The antibody Fv covered a mostly helical face of an XRE family transcriptional regulator from Bacillales. At one end lay a small patch around a helix tip, and beside it a strongly acidic helix and loop with hydrophobic side chains among the charges.

Target sequence: MRKIRNNLKSLLESKGWEQKKLSEVTGIREATISDMCRNINKMYSRQVLEKIADALEIDDINKIIEIENG

Starting Fv: VH: QVQLVQSGGGVVQPRRSLRLSCAASGFTLRNATMHWVRQAPGKGLEWVAVIWTRIGETYYADSVKGRFTVSRDNSKNTLYLQMNSLRAEDTSVYYCARRRVELLSNLRFFRFTDTWGQGTLVTVSS VL: QPVLTQPPSASGSPGQRVTISCSGSSSNIGSNHVNWYQQLPGTAPKLLIYSNNERASGVPDRFSGSKSGTSASLAISGLQSEDEAVYYCAARGGSLTPSTVFGGGTKLTVL

This is the structural model for those sequences.
């Protein structure tokens, strides 16, 4: 079974940001960011992904989310 | 329609200060990512700074770091560039501009500047 | 001095094809998309080409862009007098940095 996994936690670690910082910069609710860092989301909003990419200077969606086999 | 209307330029002596304004209409500044870009007379474009306007997080070009400060007043929908310790090489037309990020069908994020202000001339001269 | 290298000038006669080069490095053009901006005399720049080769809204199909390695190219076919402008390439300045680097601009003259 394929699963969607996101790398937001590691991206924040590499930038040295806390989840609260990303929430404040982007306007995304802290709960949404926390859920993403815990990899519990079933869906991802295009707008949420665009705001994260804008703040973290990401140009490839695969740096944020990827498909896992298994 | 989206507009950026600039003001605040002029002639100023070296080592003095000047503040530029950029009033936004047609969109909510608080939800935007904004740039300043400058162009010396007869020369090319030089990126100056970016601001994520929600909380005022900023990043500056090395040529202006420590001397220039970008800020905004979200209640007035207005972006500012505070320029301190001005030098002759700061003489330029200064543009404010809006940066957009969109996810394209090729699964990449595209960054582009969709709206530019009209430009404000700053001349630093003795 | 600009980080991206463009020829300072280019010229062509009406109906001809002109190309404008833009040379960078692995950290800018090599890793990132290239945009092109057109600046008509006395005006602010406007977006012409984005994502290496996509035309902005309202841009005629005689404008095209390409990227290979650390270089990019803007081509203008069927050259017209209104194409006389300065053309700038731009890219993100490095991986995960918010900076933008520009070329020095190419002044296109239509003869």
């Amino acid at each position: 079974m394929r699963k969607i996994r996101n790398n937001l936690k590691s991206l924040l670690e590499s930038k040295g940001w806390e989840q609260k910082k990303l929430s404040e910069v982007t306007g995304i609710r802290e709960a949404t960011i926390s859920d993403m860092c815990r990899n519990i989301n079933k869906m991802y909003s295009r707008q949420v992904l665009e705001k994260i990419a804008d703040a973290l200077e990401i140009d490839d969606i695969n740096k944020i989310i990827e498909i896992e086999n298994g | 329609q989206v507009q950026l209307v600039q003001s605040g330029g002029g002639v100023v002596q070296p080592r003095r200060s000047l503040r530029l304004s950029c009033a936004a209409s047609g969109f909510t500044l608080r939800n935007a990512t904004m740039h300043w870009v400058r162009q010396a007379p007869g020369k090319g474009l030089e990126w100056v700074a970016v601001i994520w306007t929600r909380i005022g997080e900023t990043y500056y070009a090395d040529s202006v770091k420590g001397r220039f400060t970008v800020s905004r007043d979200n209640s007035k929908n207005t972006l500012y560039l505070q320029m301190n310790s001005l030098r002759a090489e700061d003489t330029s037309v200064y543009y404010c501009a809006r940066r957009r990020v969109e996810l394209l069908s090729n699964l990449r994020f595209f960054r582009f500047t969709d709206t530019w202000g009209q430009g404000t001339l700053v001349t630093v001269s003795s | 001095q600009p980080v991206l290298t463009q020829p300072p000038s280019a010229s062509g006669s009406p109906g001809q094809r002109v190309t404008i080069s833009c040379s960078g490095s692995s950290s800018n053009i090599g890793s990132n998309h290239v945009n092109w901006y057109q600046q008509l005399p006395g005006t602010a720049p406007k977006l012409l080409i984005y994502s290496n080769n996509e035309r902005a809204s309202g841009v005629p199909d005689r404008f095209s862009g390409s990227k290979s390695g650390t270089s990019a190219s803007l081509a203008i076919s069927g050259l017209q007098s209104e194409d006389e402008a300065v053309y700038y390439c731009a890219a993100r300045g490095g991986s995960l940095t918010p900076s933008t680097v520009f070329g020095g601009g190419t002044k296109l003259t239509v003869l």

Residues are numbered sequentially along each chain, not by an antibody scheme. All structures and effects came from comparing predicted complexes, and nothing was measured.

## Heavy-chain Arg54Leu

Heavy-chain Arg54Leu left predicted affinity about the same. This CDR-H2 arginine had rested against target Val25, Thr26 and Gly27, which leucine only grazed. The positive charge was apparently dispensable, but the starting design remained the running best.

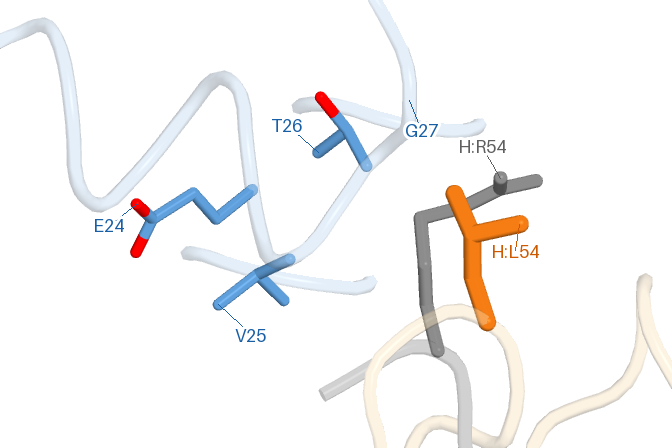
Heavy-chain Arg54Leu beside target Glu24 to Gly27, with the old side chain gray, the new one orange and target residues blue. Dashes in these pictures mark polar contacts in a single prediction; only those that persist from model to model count as bonds in the text.

## Heavy-chain Phe109Val

With heavy-chain Phe109Val, the modelled interface deteriorated. The CDR-H3 ring had nestled among target Leu49, Glu50, Ala53, Ile58, Asp59, Asp60, Ile61 and Ile64. Valine kept the backbone hydrogen bond to Asp59 but reached only Ala53, Asp59 and Ile61, probably underfilling the pocket. Heavy-chain Arg108 also lost its salt bridge to target Asp60.

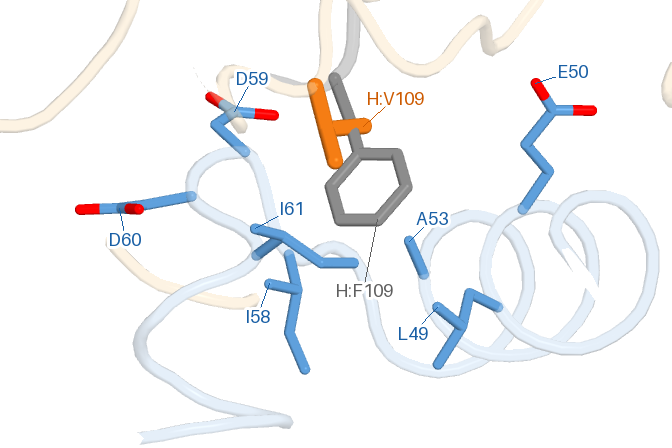
Heavy-chain Phe109Val with target Leu49, Ala53, Ile58 and Ile61.

## Light-chain Leu96Ile

Light-chain Leu96Ile made no real difference to predicted affinity. In CDR-L3, leucine had merely brushed target Leu56, Glu57 and Ile58, and isoleucine brushed Glu57, so there was probably little to lose.

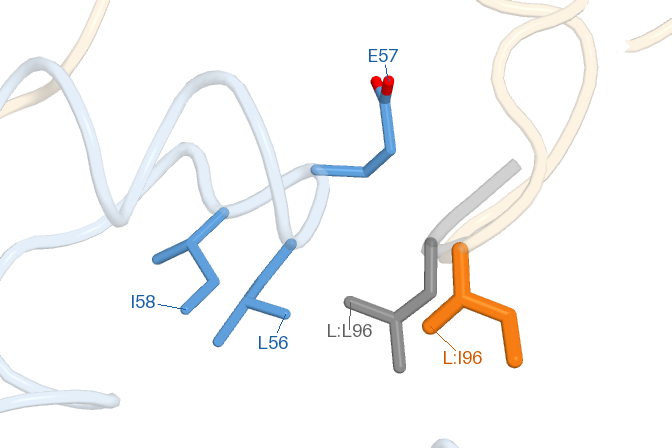
Light-chain Leu96Ile near target Leu56, Glu57 and Ile58.

## Heavy-chain Arg99Tyr and Leu107Asn

The mutant combining heavy-chain Arg99Tyr and Leu107Asn modelled about as well as the running best. Tyrosine gave up the CDR-H3 arginine's salt bridges to target Asp54 and Glu57. Asn107 kept the backbone hydrogen bond to target Ile61 and settled against that residue. Heavy-chain Trp52 gained a hydrogen bond to target Asp54, and light-chain Arg92 a salt bridge to target Glu57. These may have compensated, though the swaps' effects could not be separated.

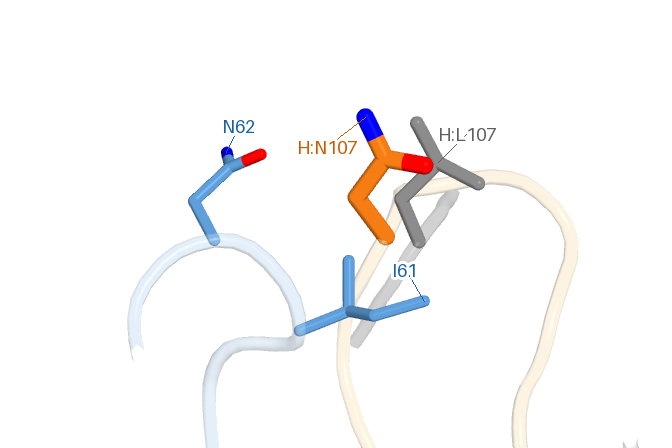
Heavy-chain Leu107Asn beside target Ile61 and Asn62.

## Heavy-chain Arg99Phe

Predicted affinity was lower with heavy-chain Arg99Phe. Phenylalanine could not replace the salt bridges to target Asp54 and Glu57, and its placement was too uncertain to interpret. Charge loss alone seemed an incomplete explanation, since the tyrosine mutant had held level, perhaps through its hydroxyl or its accompanying swap.

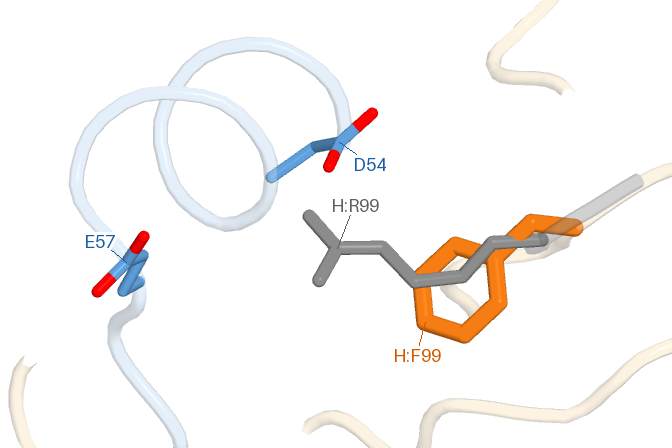
Heavy-chain Arg99Phe with target Asp54 and Glu57.

## Heavy-chain Ile55His

Heavy-chain Ile55His was expected to leave affinity essentially unchanged. Isoleucine, in CDR-H2, had leaned on target Glu24 and Val25. Histidine let go of Val25 but hydrogen-bonded to the Glu24 backbone, plausibly an even trade.

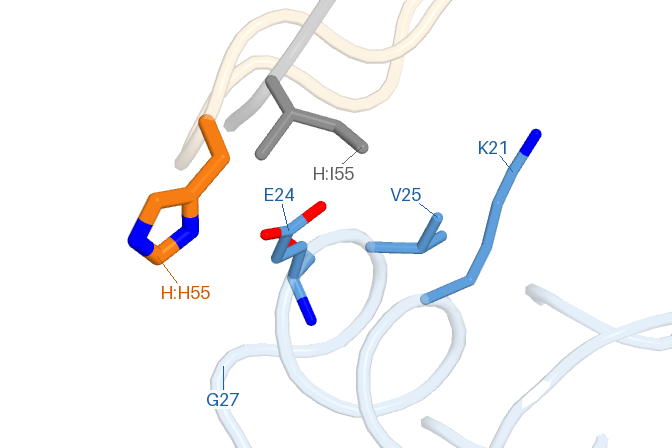
Heavy-chain Ile55His with target Lys21, Glu24 and Val25.

## Heavy-chain Trp52Met

After heavy-chain Trp52Met, the modelled interface was neither better nor worse. The CDR-H2 tryptophan had covered target Val25, whereas methionine only skimmed Asp54 and Glu57. New bonds may have offset this, including one from heavy-chain Thr53 to the target Val25 backbone.

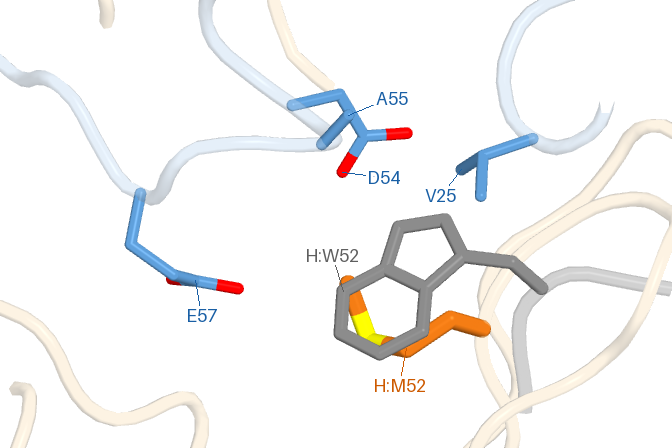
Heavy-chain Trp52Met among target Val25, Asp54, Ala55 and Glu57.

## Light-chain Asn32His

Light-chain Asn32His was expected to enhance affinity, and the mutant became the running best. The CDR-L1 asparagine had hardly reached target Asp59, while histidine hydrogen-bonded to it. The longer donor probably suited the distance to this carboxylate. Nearby, light-chain Arg92 moved its salt bridge from target Asp59 to Glu57, and heavy-chain Arg111 loosened its hold on the same loop.

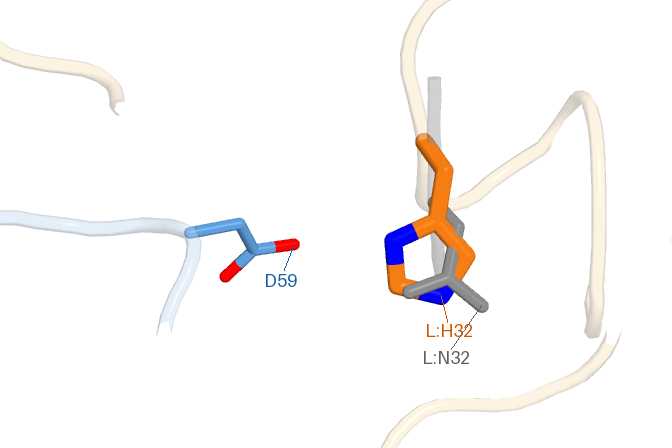
Light-chain Asn32His with target Asp59.

## Heavy-chain Phe109Tyr and light-chain Arg92Tyr

Together, heavy-chain Phe109Tyr and light-chain Arg92Tyr made predicted affinity far lower. Neither tyrosine could be placed reliably. The first added a hydroxyl to the ring occupying the hydrophobic pocket, and the second removed CDR-L3's salt bridge to target Glu57. Either or both could have been responsible.

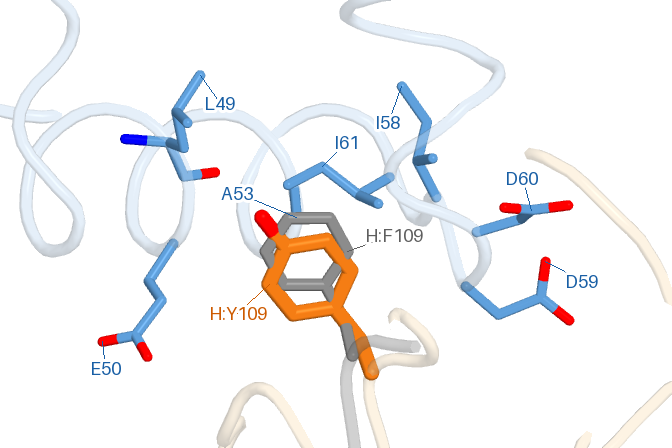
Heavy-chain Phe109Tyr with target Leu49, Ala53, Ile58 and Ile61.

## Heavy-chain Glu57Asp

Predicted affinity held steady with heavy-chain Glu57Asp. Both acids formed a salt bridge from CDR-H2 to target Lys21, whose flexible side chain presumably accommodated the shorter partner.

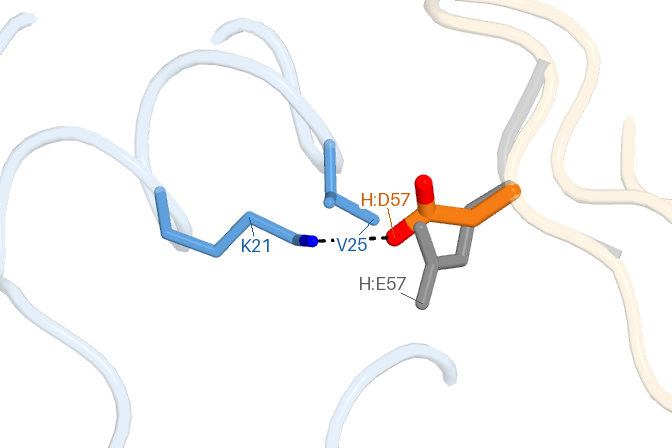
Heavy-chain Glu57Asp near target Lys21 and Val25.

## Heavy-chain Arg54His

The modelled interface deteriorated sharply with heavy-chain Arg54His. Arginine had stretched along target Glu24 to Gly27, but histidine met only Gly27. Heavy-chain Ile55 also lost target Lys21, and heavy-chain Arg108 its salt bridge to target Asp59. Leucine had been tolerated earlier despite weak contact, so lost packing did not fully explain this result. The rigid, polar ring may have fitted poorly.

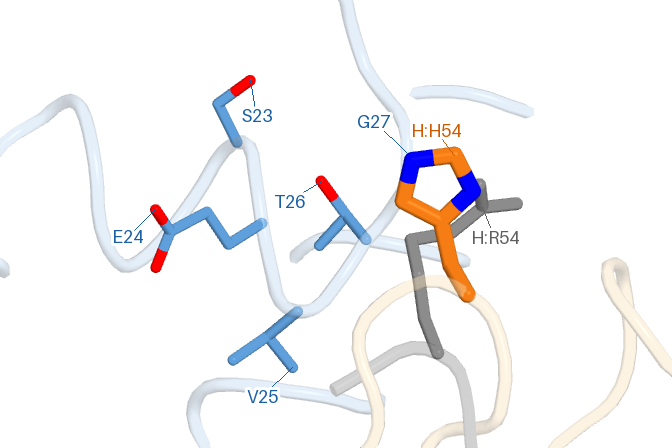
Heavy-chain Arg54His beside target Ser23 to Gly27.

## Heavy-chain Arg111Phe

Heavy-chain Arg111Phe gave higher predicted affinity and joined light-chain His32 in the running best. The CDR-H3 arginine had by then offered just a salt bridge to target Glu57. Phenylalanine lay across target Asp54, Glu57, Ile58 and Asp59, and CDR-H2 gained some packing too. With other arginines already serving Glu57, broad surface coverage was probably worth more than another charge.

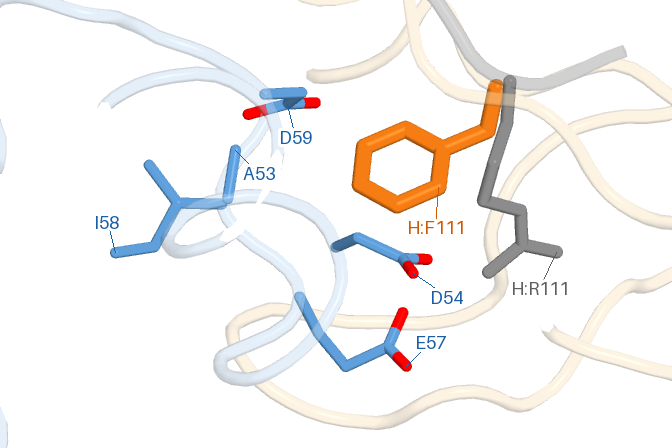
Heavy-chain Arg111Phe with target Asp54, Glu57, Ile58 and Asp59.

## Light-chain Ser95Ala

Light-chain Ser95Ala had no appreciable effect on predicted affinity. Serine had only fleeting contact with target Lys63, as did alanine with target Glu57, suggesting that this CDR-L3 position was peripheral.

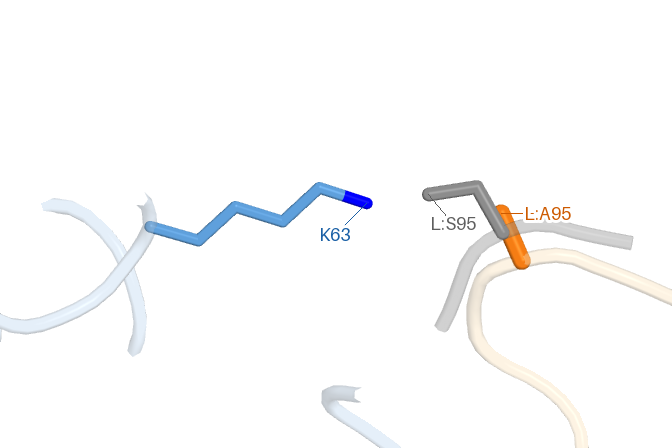
Light-chain Ser95Ala near target Lys63.

## Light-chain Pro98Gly

The modelled interface stayed level with light-chain Pro98Gly. Proline's contact with target Glu57 gave way to a hydrogen bond from the glycine backbone, which can donate where proline cannot. Heavy-chain Trp52 meanwhile lost its bond to the target Asp54 backbone, and the gains and losses seemingly cancelled.

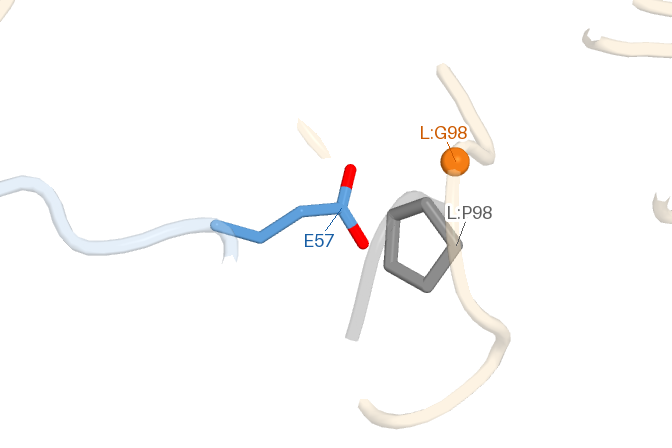
Light-chain Pro98Gly with target Glu57.

## Heavy-chain Phe110Gly and light-chain His33Asn

The modelled interface improved when heavy-chain Phe110Gly was paired with light-chain His33Asn, and both were carried forward. Neither position touched the target consistently, before or after. Light-chain Arg92 regained its salt bridge to target Asp59, but that had also happened in neutral mutants. The contacts therefore left the gain unexplained. Smaller side chains may have let the loops settle differently, and neither swap could be credited alone.

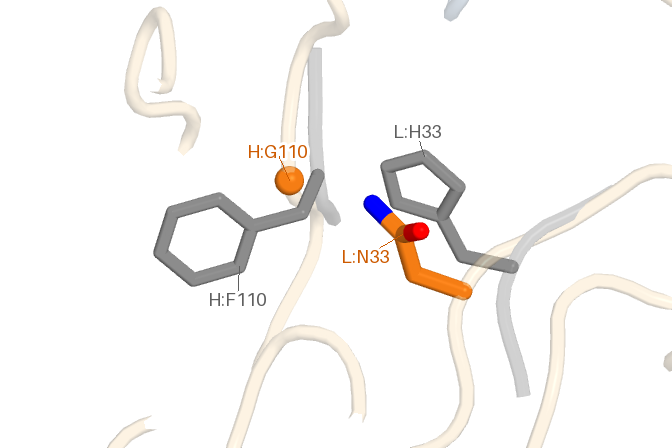
Heavy-chain Phe110Gly and light-chain His33Asn, with no target residue close enough to be drawn.

## Heavy-chain Trp52Asp

Heavy-chain Trp52Asp was expected to reduce affinity greatly. Tryptophan had by now spanned target Val25 and Glu57 and hydrogen-bonded to the Asp54 backbone, whereas aspartate made no lasting contact. Since methionine had been tolerated earlier, the likely problem was a short, negative side chain facing an already acidic surface.

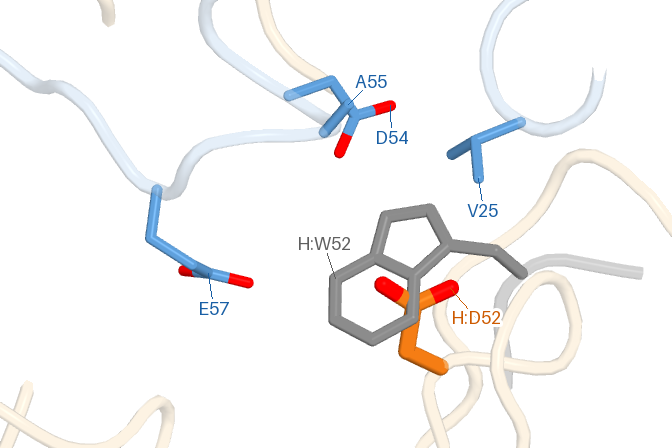
Heavy-chain Trp52Asp among target Val25, Asp54, Ala55 and Glu57.

## What the predictions favored

The best design carried heavy-chain Phe110Gly and Arg111Phe with light-chain Asn32His and His33Asn. Its predicted affinity was far higher than the starting design's, and its interface was modelled with confidence.

Final Fv: VH: QVQLVQSGGGVVQPRRSLRLSCAASGFTLRNATMHWVRQAPGKGLEWVAVIWTRIGETYYADSVKGRFTVSRDNSKNTLYLQMNSLRAEDTSVYYCARRRVELLSNLRFGFFTDTWGQGTLVTVSS VL: QPVLTQPPSASGSPGQRVTISCSGSSSNIGSHNVNWYQQLPGTAPKLLIYSNNERASGVPDRFSGSKSGTSASLAISGLQSEDEAVYYCAARGGSLTPSTVFGGGTKLTVL

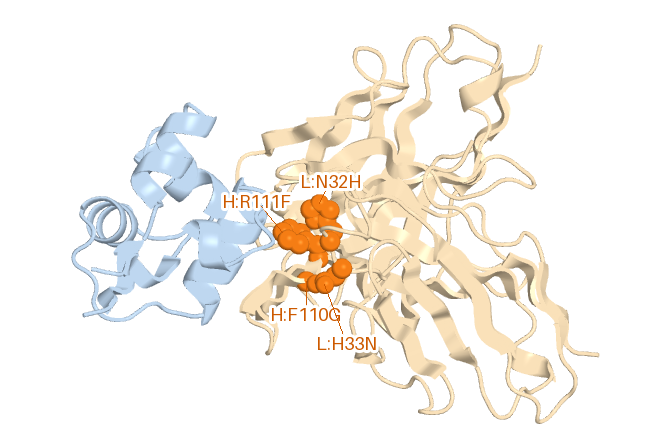
The final complex, with the target pale blue, the binder pale orange and the changed side chains as orange spheres.

The predictions favored a large hydrophobic ring at heavy-chain 109, filling the pocket lined by target Leu49, Ala53, Ile61 and Ile64, and another at heavy-chain 111, covering target Glu57 to Asp59. Around these, the target's acids were met by donors and positive charges: heavy-chain Arg99 at Asp54 and Glu57, heavy-chain Arg108 at Asp59 and Asp60, light-chain Arg92 at Glu57 and Asp59, and light-chain His32 at Asp59. Just behind the interface, heavy-chain Gly110 and light-chain Asn33 were favored as a pair.

Toward target Val25, the models accepted tryptophan or methionine at heavy-chain 52, arginine or leucine at heavy-chain 54, and either acid at heavy-chain 57 opposite target Lys21. They disfavored heavy-chain Asp52, His54, Phe99 and Val109, as well as the combination of heavy-chain Tyr109 with light-chain Tyr92.